# A nanobody against an LTXXQ motif family protein

A lone tryptophan sits in the mostly helical binding site of this target, an LTXXQ motif family protein from Flavobacteriaceae. All structures and binding effects described here are computed, and none has been measured.

Target sequence: MKQTILILITALISTVGFSQNRDDHHEKIKTLKVAYITEKLNLTQTEAQKFWPIYNTFEDSYDALRDASSAKRKNIDVDNLTENEAKILINEMRELSNKRHQLFQKYMTDLLTVLPAKKVVLLKKVEDDFKRKMFEEYKNRHKKSKKTP

Starting nanobody (VHH) sequence: QVQLVESGGGLVQAGGSLRLSCAASGRTSSIKLMGWYRQAPGKQRELVAAIDDDGFPIYGDFVKGRFTISRGNAKNTVYLQMNSLSVEDTAVYYCAAIAYSPYPGDPGSTYYNIYWGQGTQVTVSS

Each mutant is made from, and compared with, the incumbent, meaning the best design so far. Numbering is sequential along each chain and follows no antibody scheme.

## CDR1 and CDR2 around target K28

Q: What does L33M/D52A, spanning CDR1 and CDR2, do to the starting design?

A: It is predicted to destabilize the complex. Binder L33 originally rests against target T31 and L32, and binder D52 forms a salt bridge with target K28. The mutant cannot be placed reliably, so its contacts are unknown, and either mutation could be responsible.

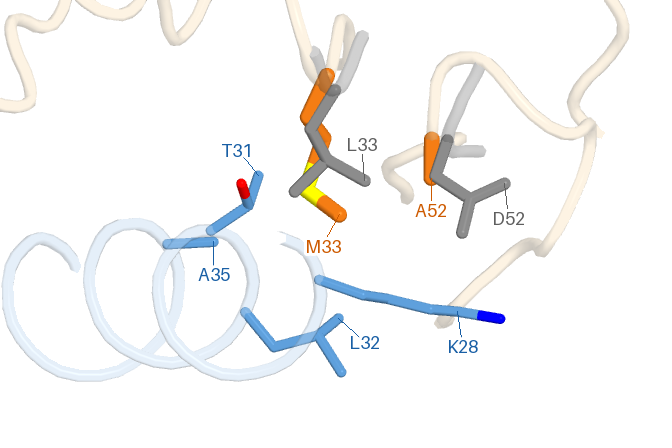
L33M/D52A is shown with old side chains in gray, new ones in orange, and target K28, T31, L32 and A35 in blue. Throughout, dashed lines are the polar contacts of just the one model drawn; the discussion ignores those that don't recur across predictions.

Q: How does F56D in CDR2 fare?

A: This mutant is predicted to bind more tightly and becomes the incumbent. The phenylalanine lay against target R141, whereas the aspartate pairs with target K28, suggesting that an acid suits this basic patch. The binder also shifts: its Y103 gains a hydrogen bond to target D60, while its D53 loses a salt bridge to target K28.

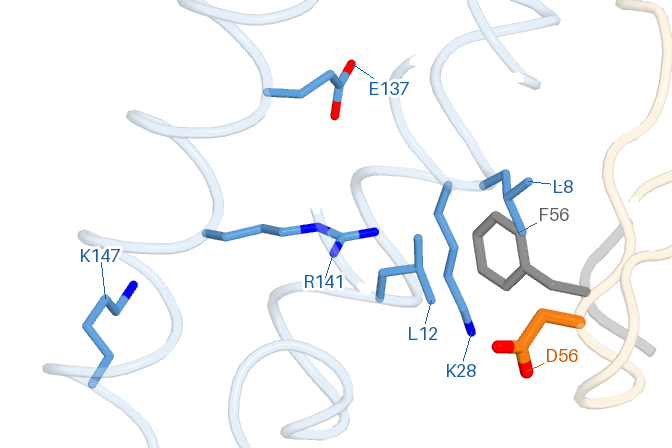
F56D appears with target residues including K28, E137 and R141.

## CDR3 and CDR2 along the helices

Q: What follows from I98T/Y112Q in CDR3?

A: Much weaker binding is predicted. In the incumbent, I98 covers target T31, V34 and A35, while Y112 lies along target K30 and T31 and hydrogen-bonds to E27. Smaller polar replacements plausibly give up nonpolar packing, though the mutant's position is too uncertain to confirm this.

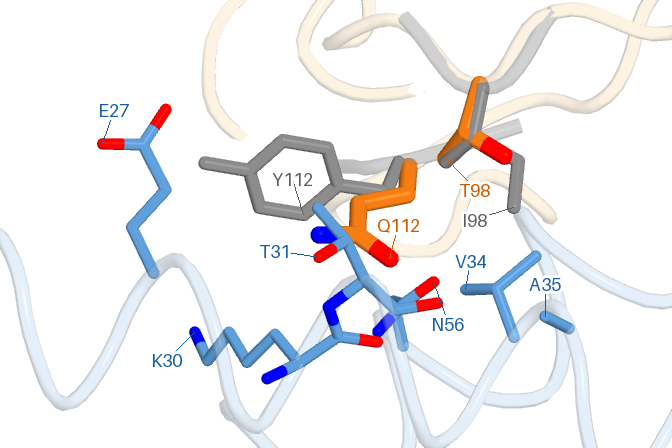
I98T/Y112Q is overlaid on the earlier design's pose, beside target E27, K30, T31, V34, A35 and N56.

Q: How does D52W/I114T, in CDR2 and CDR3, compare?

A: The pair is predicted to destabilize the complex greatly. It removes the acid that bridges to target K28 and an isoleucine that skims target V34, T38, A48 and W52. With no dependable model of the mutant, added bulk at binder position 52 and added polarity at 114 both remain possible causes.

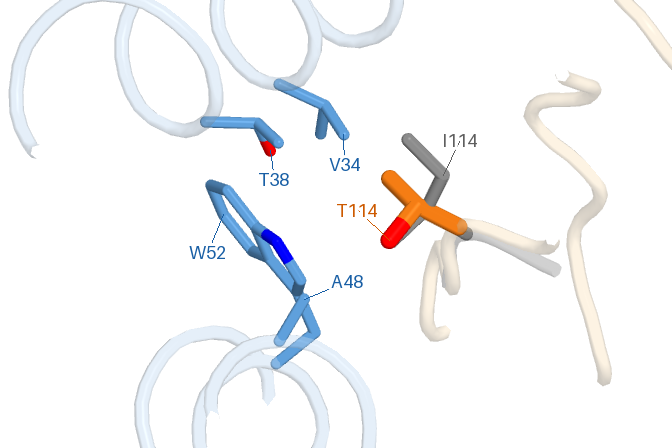
I114T is shown near target V34, T38, A48 and W52.

Q: What happens when Y103K/N113K puts lysines into CDR3?

A: The mutant is predicted to bind far more weakly. Binder Y103 had hydrogen-bonded to target D60 and the backbone of N56 and T57, and binder N113 to the backbone of target Q49. Long, charged lysines may be unable to reproduce these bonds, but their placement is unresolved.

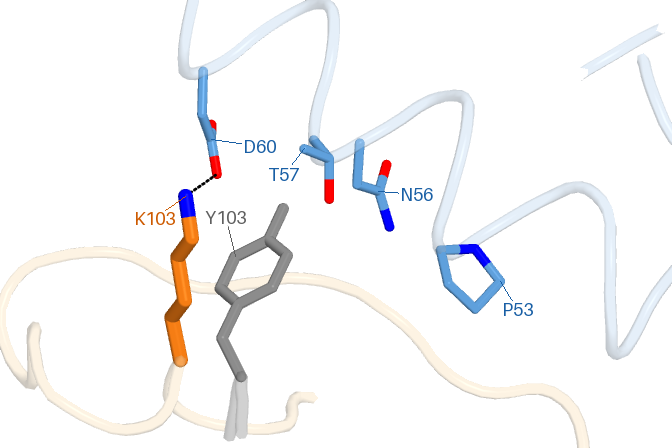
Y103K is shown with target P53, N56, T57 and D60.

Q: What is the effect of I58R in CDR2?

A: It is predicted to stabilize the complex and is carried forward. In the incumbent's pose, the isoleucine touches target I5, I7 and L8. Arginine instead lies against target L32 and forms a salt bridge with E137, despite the nearby positive charge of target R141. Its reach, its charge or both may help.

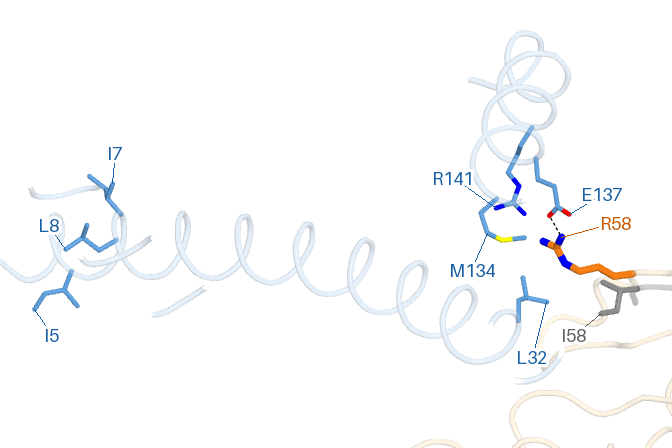
I58R appears among target I5, I7, L8, L32, M134, E137 and R141.

Q: Where does N113V in CDR3 rank?

A: Weaker binding is predicted. Asparagine hydrogen-bonds to the backbone of target Q49, which a valine side chain cannot do, and valine only grazes target W52 and N56. Binder Y103 also loses its bond to target D60, so the cost may spread along the loop.

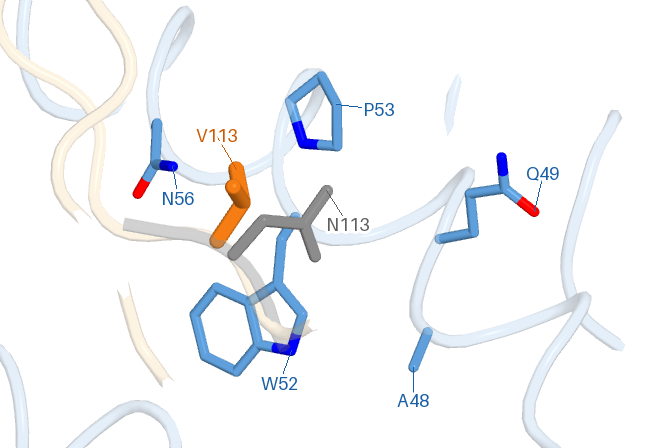
N113V is shown beside target A48, Q49, W52, P53 and N56.

Q: What does I98S in CDR3 do on its own?

A: It is predicted to destabilize the complex severely. Isoleucine fits against target T31, V34 and A35, a largely nonpolar patch of helix. Serine is probably too small and polar to cover it, although no trustworthy arrangement emerges for this mutant.

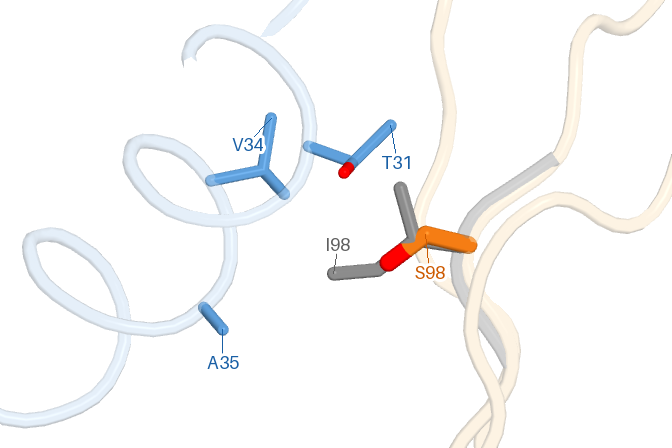
I98S is superimposed on the earlier design's pose, with target T31, V34 and A35.

Q: How does D54Q/Y111V, in CDR2 and CDR3, turn out?

A: This mutant is predicted to bind much more weakly. Binder D54 had paired with target K28, and binder Y111 had spread over target W52, P53 and N56. Losing either the charge or the broad ring could matter, and the new contacts cannot be assigned.

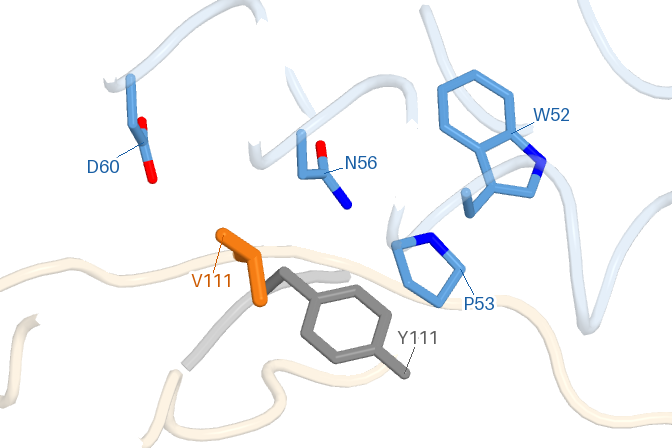
Y111V is shown with target W52, P53, N56 and D60.

Q: What about I98V in CDR3?

A: Predicted binding is essentially unchanged, and the incumbent stays. Valine keeps the contacts with target T31 and V34 but gives up A35. Set beside the serine result, this suggests that nonpolar character matters more here than the full length of isoleucine.

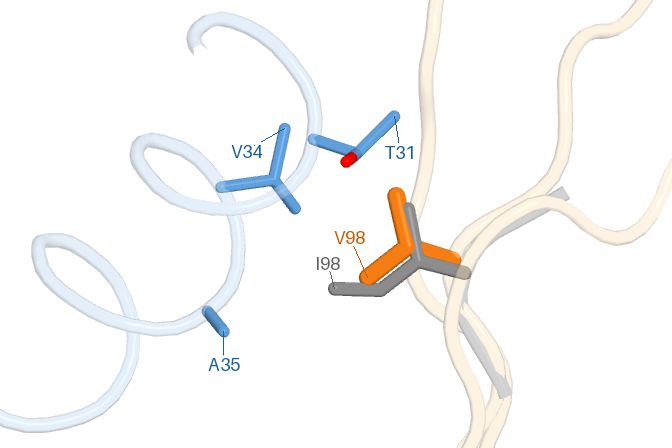
I98V appears beside target T31, V34 and A35.

Q: How does the complex respond to P104L in CDR3?

A: The mutation is predicted to destabilize it. Proline only brushes target P53, and leucine finds no lasting contact. Next door, binder Y103 loses contacts with target N56, T57 and D60, although binder S109 gains a bond to D60. The rigid proline may help by holding its neighbor in place.

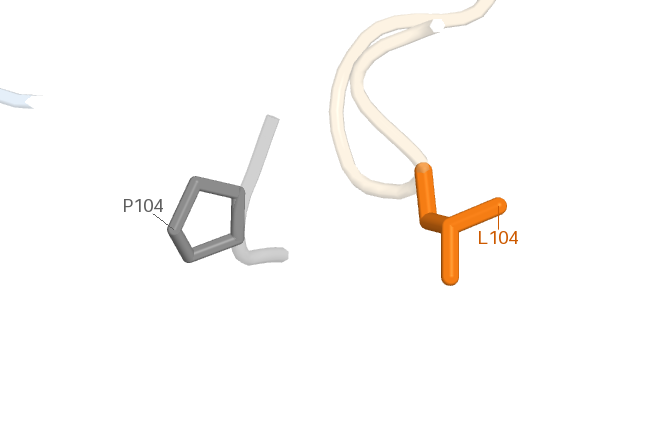
P104L is shown with the old binder laid onto the new pose and no target residue near enough to draw.

Q: What comes of R58L/Y112P, in CDR2 and CDR3?

A: The mutant is predicted to bind more weakly. Binder position 58 trades target L32 and E137 for T4, I5 and L8. Proline at 112 touches target K30 and V34 but lacks the tyrosine's contacts with E27 and T31. The binder shifts, and its D56 loses the salt bridge to target K28. Neither mutation can be singled out.

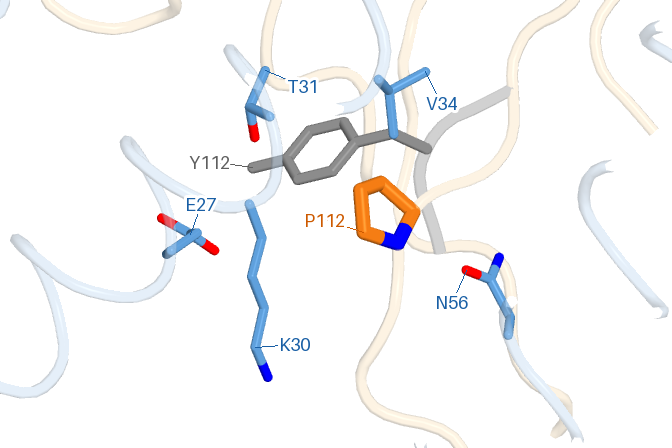
Y112P is shown with target E27, K30, T31, V34 and N56.

Q: How does Y112L alone compare?

A: Tighter binding is predicted, making this the incumbent. Leucine keeps the contacts with target K30 and T31 and the backbone hydrogen bond to target N56. The tyrosine's bond to target E27 disappears, while binder Y100 settles against that glutamate. Nonpolar packing therefore seems more useful at 112 than the hydroxyl.

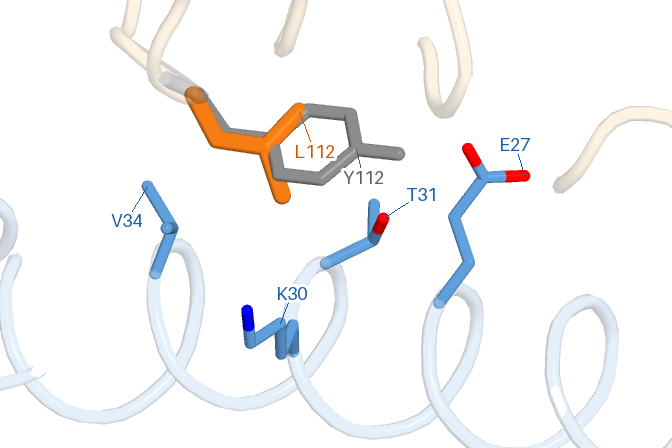
Y112L appears beside target E27, K30, T31 and V34.

Q: What does I114N in CDR3 change?

A: It is predicted to destabilize the complex sharply. Both side chains touch target T38, so that contact does not explain the result. A polar amide may be poorly suited to these partly nonpolar surroundings. Binder framework residues R45 and L47 also lose their packing against target Q45 and E39, respectively.

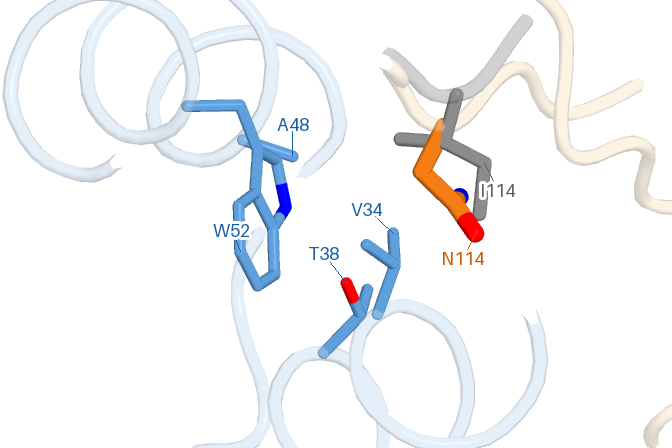
I114N is shown among target V34, T38, A48 and W52.

## Around target L32 and W52

Q: What is the result of D52L/P57T in CDR2?

A: The pair is predicted to stabilize the complex, and both mutations are kept. Binder D52 by now hardly reaches target K28, whereas leucine nestles against target K28 and L32. Neither residue at binder position 57 makes a persistent contact. The added packing is a plausible cause, but replacing proline could also help by altering the loop.

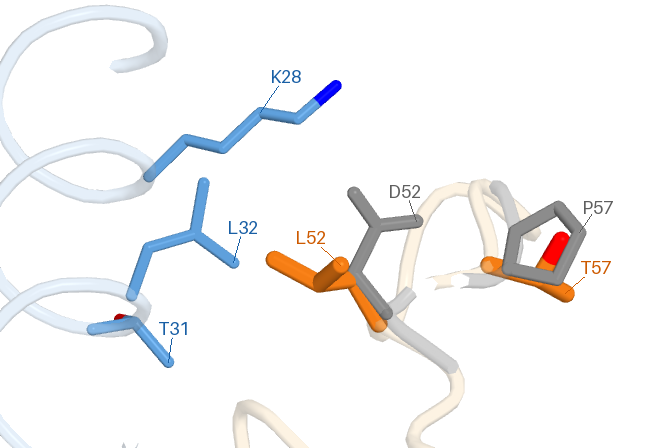
D52L/P57T is shown with target K28, T31 and L32.

Q: How does R58M/N113T, in CDR2 and CDR3, fare?

A: Predicted binding stays about level, so the incumbent is retained. Methionine keeps the contact with target L32 and sheds both the salt bridge to E137 and the like charges near K28 and R141. Threonine leans on target W52, which asparagine only skims in the incumbent. Gains and losses may cancel.

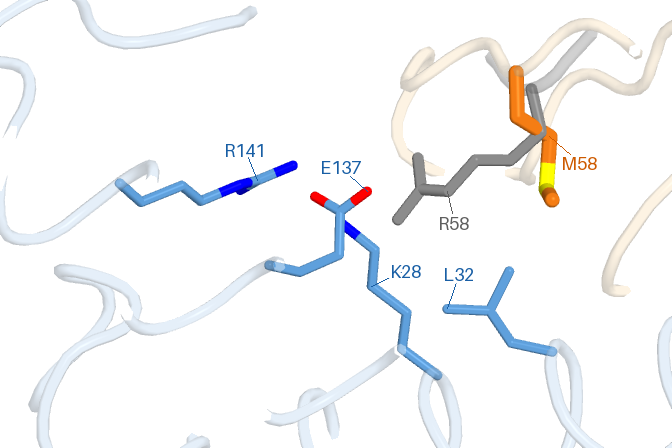
R58M appears with target K28, L32, E137 and R141.

## The whole interface

The best design overall carries D52L/F56D/P57T/I58R/Y112L. It is predicted to bind far more tightly than the start, and its interface is modelled with confidence.

Final sequence: QVQLVESGGGLVQAGGSLRLSCAASGRTSSIKLMGWYRQAPGKQRELVAAILDDGDTRYGDFVKGRFTISRGNAKNTVYLQMNSLSVEDTAVYYCAAIAYSPYPGDPGSTYLNIYWGQGTQVTVSS

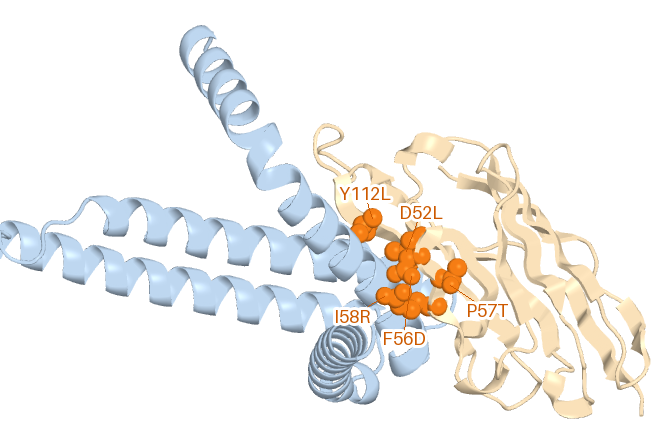
The final complex shows the target in pale blue, the binder in pale orange, and side chains that differ from the start as orange spheres.

## What this target wants from a binder

The predictions favor nonpolar side chains along the target helix from K30 to T38: isoleucine or valine at binder position 98, leucine at 112 and isoleucine at 114. Toward target W52 through D60, they favor keeping binder Y111 for its broad ring and Y103 for its hydrogen bonds, though each is replaced only alongside another mutation. Binder P104 appears to support this loop, and a small polar residue seems to suit 113.

Around target K28, the favored CDR2 has aspartates at 54 and 56, with leucine at 52 accompanied by threonine at 57. Binder position 58 appears to prefer a long side chain that reaches target L32: arginine, or methionine when paired with N113T.

The clearest things to avoid, by these predictions, are small polar residues at binder positions 98 and 114. Valine at 113, leucine at 104 and paired lysines at 103 and 113 are also disfavored.